How do you hold on to a surface that is oily in one spot and charged in the next? That is the problem posed by this site on the ATPase F1/V1/A1 complex alpha/beta subunit N-terminal domain-containing protein from an Armatimonadota bacterium. The sequence used here may be one domain of a longer protein.

Target sequence: MVVGKIWRISGPLVIAENMKGAQVYEVVEVGDEALIGEIIGLEGDRAIIQVYEDTGGLTVGEKVVGTGKPLLPY

The target's V27, L35, I36, L71 and L72 offer greasy contact, and Y25, Y52 and Y74 add aromatic rings. Among them sit the acids E29, E33, E38 and E53, and the base K69. The binder is a 76-residue minibinder that meets this surface with its helices 1 and 2.

Starting binder: MLTEREEKEEKLEFLIMKFLRDISRLVVTTELYLKQVEKGGDKEKIGRRAANFIRKELKKIKETFEEVKEAMKELA

Computed backbone of the complex, before any changes:
Amino acid sequence: MVVGKIWRISGPLVIAENMKGAQVYEVVEVGDEALIGEIIGLEGDRAIIQVYEDTGGLTVGEKVVGTGKPLLPY
Amino acid sequence: MLTEREEKEEKLEFLIMKFLRDISRLVVTTELYLKQVEKGGDKEKIGRRAANFIRKELKKIKETFEEVKEAMKELA
Repeated sequence: MVVGKIWRISGPLVIAENMKGAQVYEVVEVGDEALIGEIIGLEGDRAIIQVYEDTGGLTVGEKVVGTGKPLLPY
Repeated sequence: MLTEREEKEEKLEFLIMKFLRDISRLVVTTELYLKQVEKGGDKEKIGRRAANFIRKELKKIKETFEEVKEAMKELA
């Protein structure tokens, strides 16, 4: 189980750091409210996440939790 | 170099995979909303979040399905 934190928020995109071990298409819970998103890219230990819910309440530093459940097909 | 038919086949394959991915997203996300409720989350708030997501995702699924049908016609 990967646990990182929000590094940047840009509209529906969230960049999280400390995401080593995460995989592209993995579903993640973003922020303290556990908004649902999907990893669409990986860059080093950072993940680019498309959040499918309103990100207006998120702040930098909130946790990001990997579910280990990639969308199919991978 | 791909032939015209091979290009249409690749387009169809891409759209089918996108369709399956859209469906998978709906399934996985719905399970996560249910788990959040089971963990004691706010049922009304989570229910509204789920309804909003499901409405949008169903629209994408319907749109992708229409694209798949159109791509299949191009191969007929």

Both the structures and the verdicts below come from computation, not from the bench, so whether any design truly binds is unknown. Each design is compared with the working design, the best one so far, which at first is the starting binder.

## Q36D/F53Y/K60R

On helix 1, the binder's Q36 hydrogen-bonds to the target's E29 and to the backbone of A34. On helix 2, F53 lies against Y52, while K60 has no lasting contact. What happens if Q36 becomes an acid, F53 gains a hydroxyl and K60 becomes arginine?

The design comes out far behind in the prediction, and the working design stays as it is. The model no longer places the binder reliably, so no new contacts can be read. One possible reason is that D36 brings negative charge towards the acidic E29, but the three mutations are not separated.

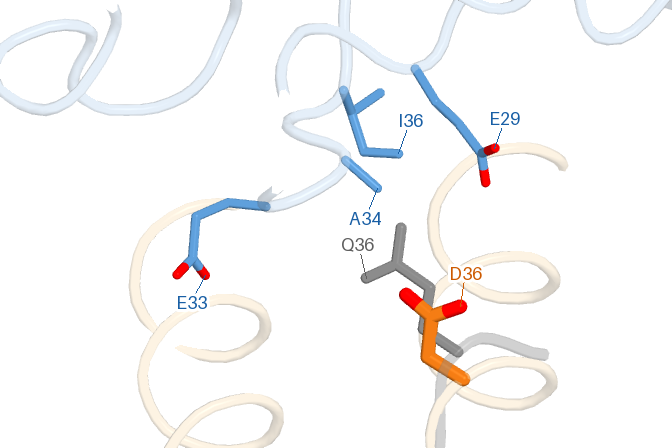
Close-up of Q36D, old side chain gray and new one orange, with the target's E29, E33, A34 and I36 in blue. Dashes in these pictures mark polar contacts in a single prediction; a bond that most other predictions lack is treated as absent in the text.

## R21Q/K35A/R49T

Three basic residues of the binder change here. R21 lies along Y25, L71 and L72; K35 sits near K69, which has the same charge; R49 forms a salt bridge with E53 and hydrogen-bonds to the backbone of A34. How much does the interface depend on this trio?

In the prediction, this design also lands far behind, again without a trustworthy placement, and none of its mutations is kept. T49 cannot form R49's salt bridge, which may contribute, though the result belongs to all three mutations together.

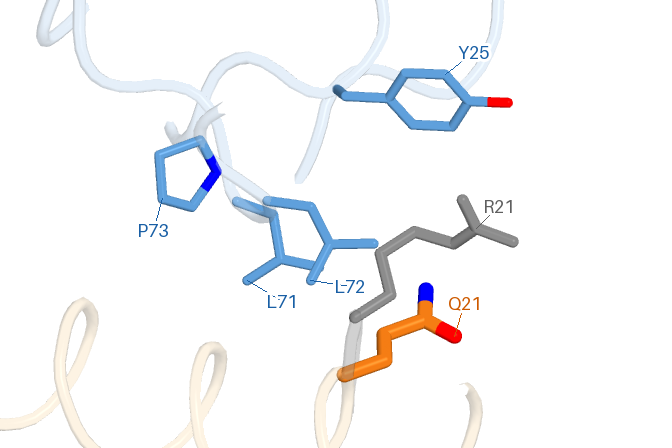
Close-up of R21Q with the target's Y25, L71, L72 and P73.

## S24D

S24, on helix 1, touches L71 and does little else. Could a small acid do more in the same place?

It comes out ahead in the prediction, and D24 joins the working design. The new side chain reaches both L71 and L72 and hydrogen-bonds to the backbone of L72. Elsewhere, R49 gains contact with L35, while R25 loses its salt bridge with E38. Because this mutation stands alone, the gain is its own, and the added backbone hydrogen bond is a likely reason.

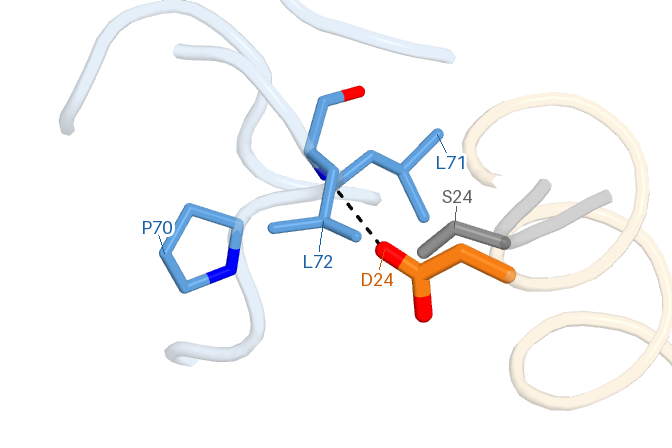
Close-up of S24D with the target's P70, L71 and L72.

## D22E/R25M/T29F

All three positions are on helix 1. D22 has no lasting contact with the target. R25 lies on Y52 and L71 and hydrogen-bonds to Y52. T29 touches I36 and Y52. What do a longer acid, a flexible oily chain and a large aromatic ring bring?

This design moves ahead in the prediction, and all three mutations are carried forward. F29 now covers V27, I36, Y52 and L71. M25 keeps Y52 and L71 but gives up the hydrogen bond, and E22 still touches nothing. The broader greasy contact at F29 probably helps, although the gain cannot be assigned to one mutation.

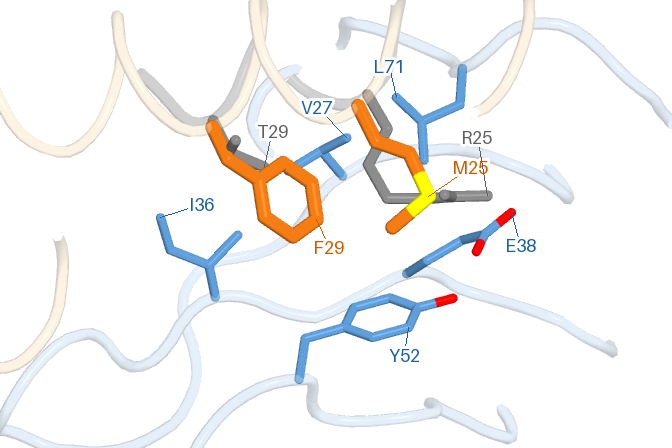
Close-up of T29F and R25M with the target's V27, I36, E38, Y52 and L71.

## M25L/F29K/K35R

M25 rests on Y52 and L71, F29 on V27, I36, Y52 and L71, and K35 is still near K69. Would the site accept leucine at 25, lysine at 29 and arginine at 35?

The prediction puts this design far behind, with no dependable placement, so the working design is unchanged. A charged K29 suits the greasy V27 and I36 poorly, which may be part of the cause; the shares of L25 and R35 remain unknown.

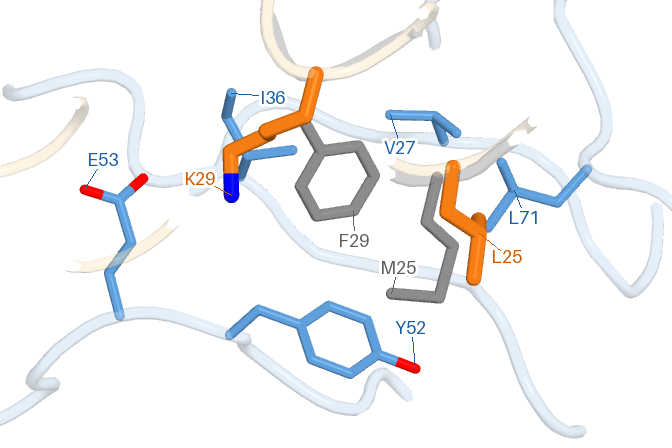
Close-up of F29K and M25L, the variant laid onto the earlier design's pose, with the target's V27, I36, Y52, E53 and L71.

## K60N

K60, on helix 2, has no lasting contact with the target. Does it matter if its positive charge goes?

The two designs come out level in the prediction, so K60 stays. N60 makes no lasting contact either, which fits a position away from the interface.

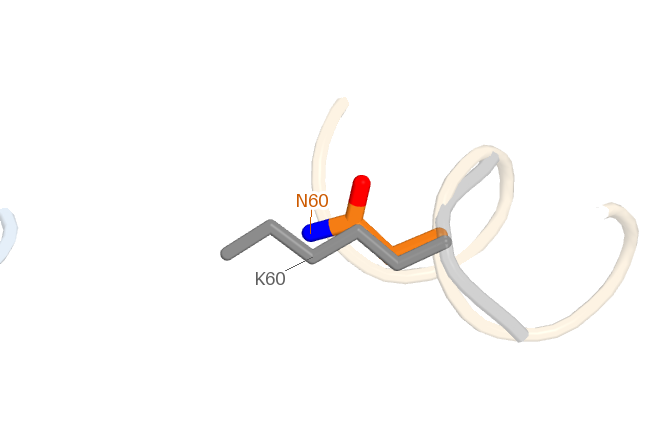
Close-up of K60N, where no target residue is close enough to be drawn.

## A51S

A51 is another helix 2 residue without target contact. What does a small hydroxyl do there?

Once more the prediction finds nothing between the designs, and A51 is retained. S51 meets no target residue, so there is little at the interface for it to alter.

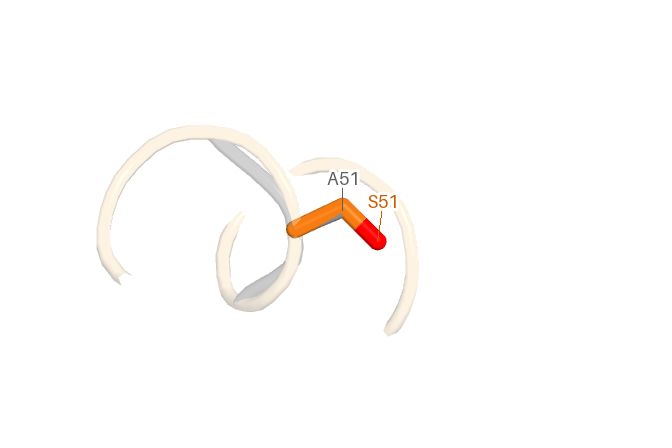
Close-up of A51S, where no target residue is close enough to be drawn.

## K35E

K35 places its positive charge near the target's K69. Does reversing that charge pay off?

E35 does form a salt bridge with K69, yet the design merely draws even in the prediction, and K35 remains. The contacts don't explain why the new pairing earns nothing. It is a useful caution: a sensible new contact need not improve the predicted result.

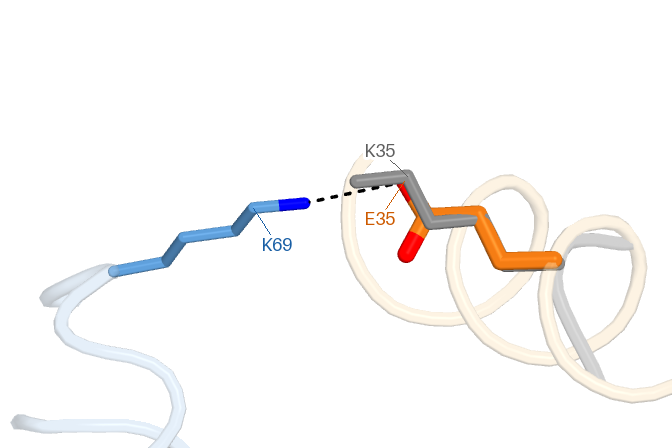
Close-up of K35E with the target's K69.

## F29Y/Y33R/K45V

F29 covers V27, I36, Y52 and L71. Y33 touches I36 and E53 and hydrogen-bonds to E53. K45, on helix 2, forms a salt bridge with E33. What follows if the first gains a hydroxyl, the second becomes a base and the third turns oily?

The design falls far behind in the prediction and has no reliable placement; all three original residues stay. V45 cannot pair with E33 as K45 does, a plausible loss, but the result does not show which mutation matters most.

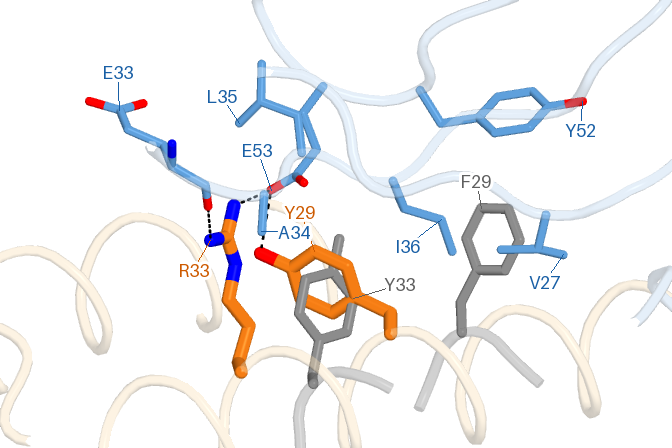
Close-up of F29Y and Y33R with the target's V27, E33, A34, L35, I36, Y52 and E53.

## F29E

Now F29 changes alone, from a large ring to an acid. Can the patch of V27, I36, Y52 and L71 accommodate it?

E29 comes out far behind in the prediction, so F29 is kept. The acid still touches I36 and Y52 but loses V27 and L71. The binder's R21 and D24 both pick up L71, without rescuing the design. A charged side chain is probably a poor match for this largely greasy patch.

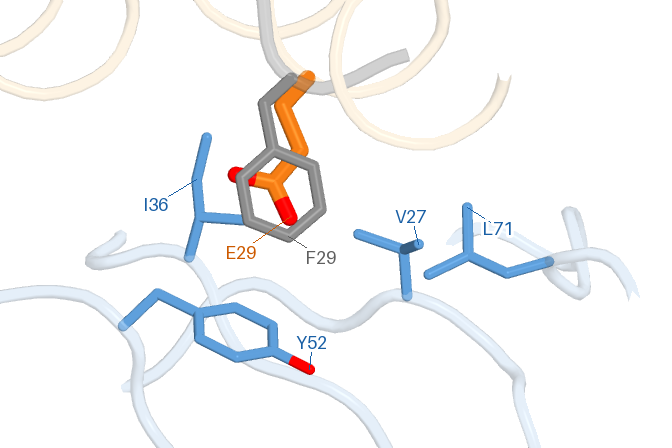
Close-up of F29E with the target's V27, I36, Y52 and L71.

## M17I/D24N/K35R

M17 has only a marginal contact with P73. D24 touches L72 and hydrogen-bonds to its backbone, and K35 remains near K69. What if the first becomes a branched oily residue, D24 loses its charge and K35 becomes arginine?

In the prediction this design is far behind, and the working design holds. N24 still touches L72 but no longer hydrogen-bonds to its backbone. R21 loses its own hydrogen bond there along with its contact with Y74, and F29 loses V27. The lost hydrogen bonds may weaken the predicted interface, though three mutations share the result.

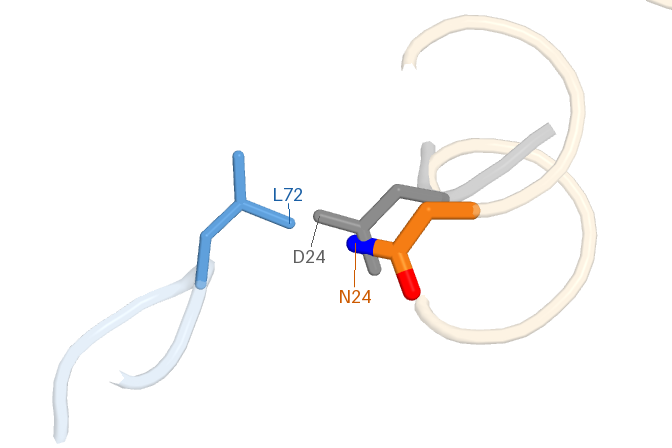
Close-up of D24N, the old binder laid onto the new pose, with the target's L72.

## K18N/D24N/Y33F

N24 returns in different company. K18 just grazes Y74, D24 holds the backbone of L72, and Y33 touches I36 and E53 with a hydrogen bond to E53. What remains when K18 and D24 lose their charges and Y33 its hydroxyl?

The outcome is again far behind in the prediction, and nothing is carried forward. F33 keeps I36 and E53 but not the hydrogen bond, as expected without a hydroxyl. N24 keeps only its contact with L72, N18 touches nothing lasting, and R21 loses E38, Y74 and the backbone of L72. No single mutation can be blamed.

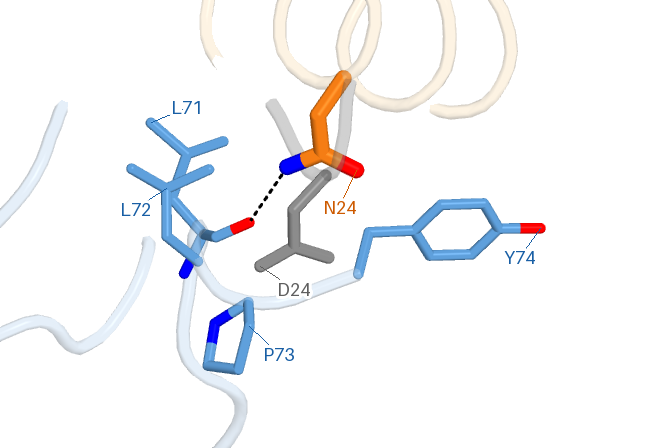
Close-up of D24N with the target's L71, L72, P73 and Y74.

## R49H

R49 forms a salt bridge with E53 and hydrogen-bonds to the backbone of E33 and A34. Can histidine, smaller and often uncharged, take over?

H49 alone leaves the design far behind in the prediction, with no placement to trust, so R49 stays. The likely reason is that histidine is a weaker partner for the acidic E53.

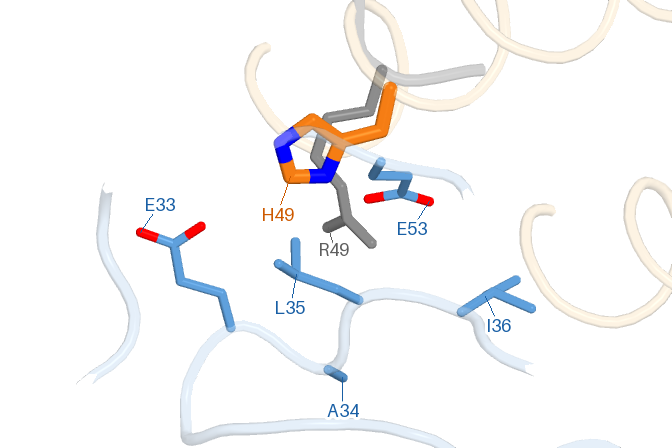
Close-up of R49H with the target's E33, A34, L35, I36 and E53.

## F14K/L20K/L32N

Three oily residues on helix 1 turn polar. F14 has a slight contact with Y74 and L20 with L72, whereas L32 sits against V27, I36 and T67. How much of that greasy character can be given up?

The design drops far behind in the prediction, and the working design is untouched. N32 keeps only I36, K14 has no lasting contact, and K20 grazes P73. R21 gains a hydrogen bond to Y52 but loses Y74, and both R21 and D24 lose the backbone of L72. Polar N32 probably suits V27 and I36 less well, but the mutations were made together.

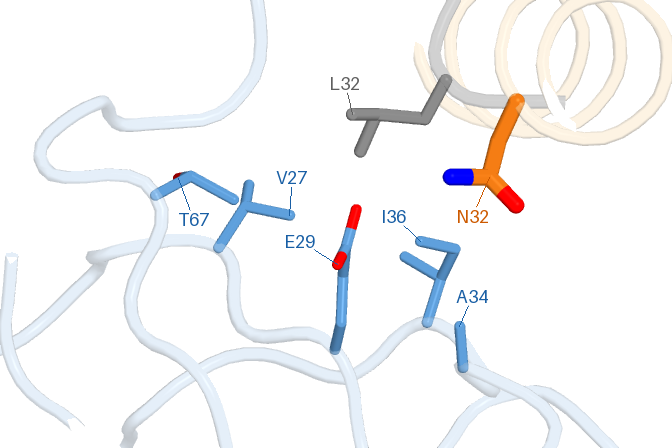
Close-up of L32N with the target's V27, E29, A34, I36 and T67.

## D24E

D24 touches L72 and hydrogen-bonds to its backbone. Is a slightly longer acid just as good?

E24 comes out behind in the prediction, though not by a wide margin, and D24 is retained. The acid keeps the hydrogen bond and even adds L71. Meanwhile F29 loses L71 and L32 loses T67. The extra length may disturb these neighbours.

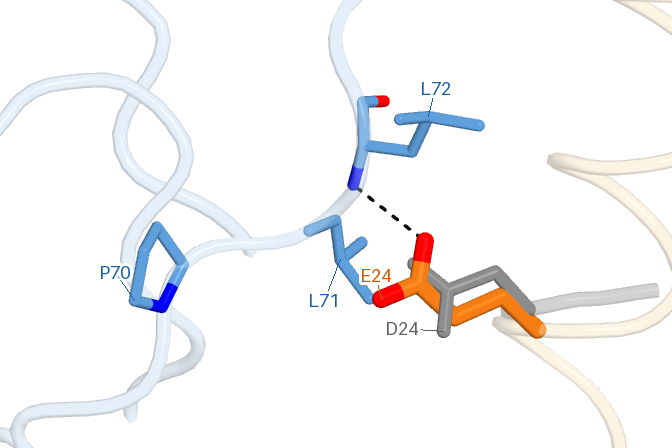
Close-up of D24E with the target's P70, L71 and L72.

## R21G

In the working design, R21 forms a salt bridge with E38, hydrogen-bonds to the backbone of L72 and lies on Y74. What is left when its side chain is removed?

The prediction places this design far behind, and R21 stays. G21 has no lasting contact, D24 loses its hydrogen bond to L72, F29 loses V27 and L32 loses T67. Glycine has no side chain to replace the arginine's charge or reach, the probable reason here.

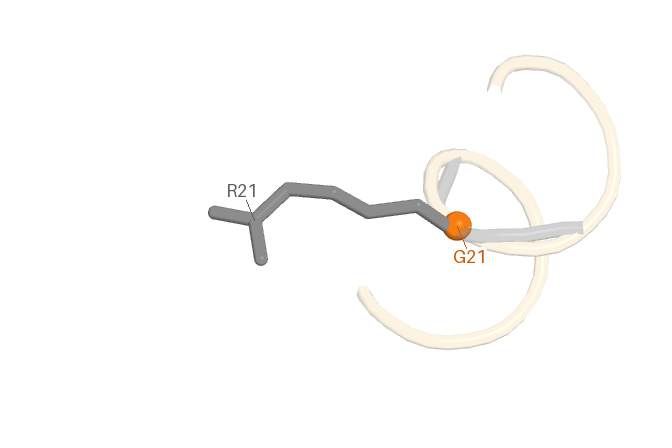
Close-up of R21G, the old binder laid onto the new pose, where no target residue is close enough to be drawn.

## M17I/G47A/F53M

M17 grazes P73, G47 has no target contact, and F53 makes slight contact with Y52. What do isoleucine, alanine and a flexible methionine do in their places?

Together they come out ahead in the prediction, and all three enter the working design. M53 now touches Y52 and E53, and I17 grazes L72 as well as P73; A47 still touches nothing. R21 gains L71 and L72, and K56 gains a hydrogen bond to the backbone of Y52, while D24 loses its contact with L72. The fuller contact at 53 may help, but the gain belongs to the set.

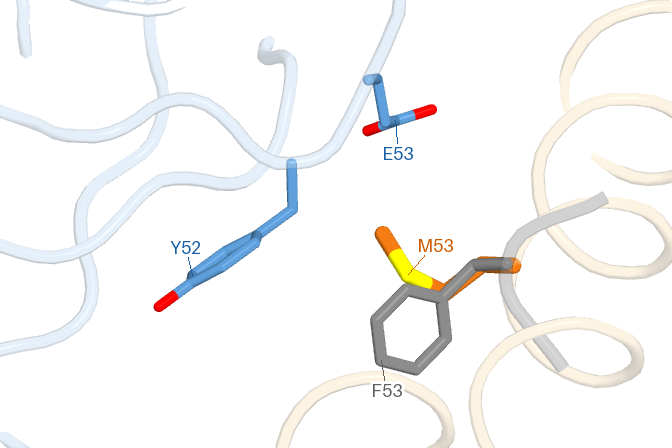
Close-up of F53M with the target's Y52 and E53.

This last design is the overall best, far ahead of the starting binder in the prediction. It carries M17I, D22E, S24D, R25M, T29F, G47A and F53M.

Final binder: MLTEREEKEEKLEFLIIKFLREIDMLVVFTELYLKQVEKGGDKEKIARRAANMIRKELKKIKETFEEVKEAMKELA

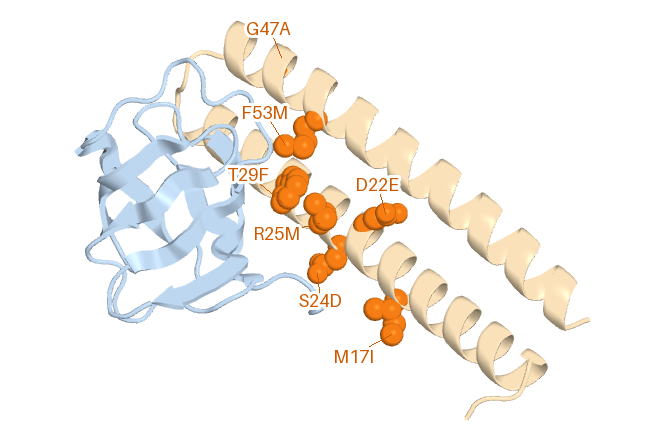
The whole final complex, target pale blue and binder pale orange, with the side chains that differ from the start as orange spheres.

## What this target wants from a binder

The predictions favor a greasy centre on helix 1. F29 covers V27, I36, Y52 and L71, and the acid tried there alone falls far behind. Lysine and tyrosine also fail there, but only alongside other mutations. M25, V28 and L32 extend this oily surface.

Around it, the predictions favor well-placed charge. R21 pairs with E38 and holds the backbone of L72; R49 pairs with E53 and holds the backbone of E33 and A34. Replacing either alone, with glycine at 21 or histidine at 49, is costly. At 24, a short acid looks best: serine and glutamate each trail aspartate in direct comparisons, while asparagine appears only in losing groups.

Q36, Y33 and K45 offer polar or charged partners for E29, E53 and E33. Keeping them is prudent, but their mutations were never tested alone. Methionine at 53 is promising with the same reservation.

Avoid putting charge into the greasy centre or trimming the arginines that meet the acids. Expect little from positions without target contact, such as 51 and 60, and don't assume that a new salt bridge, like the one from E35 to K69, will improve the prediction.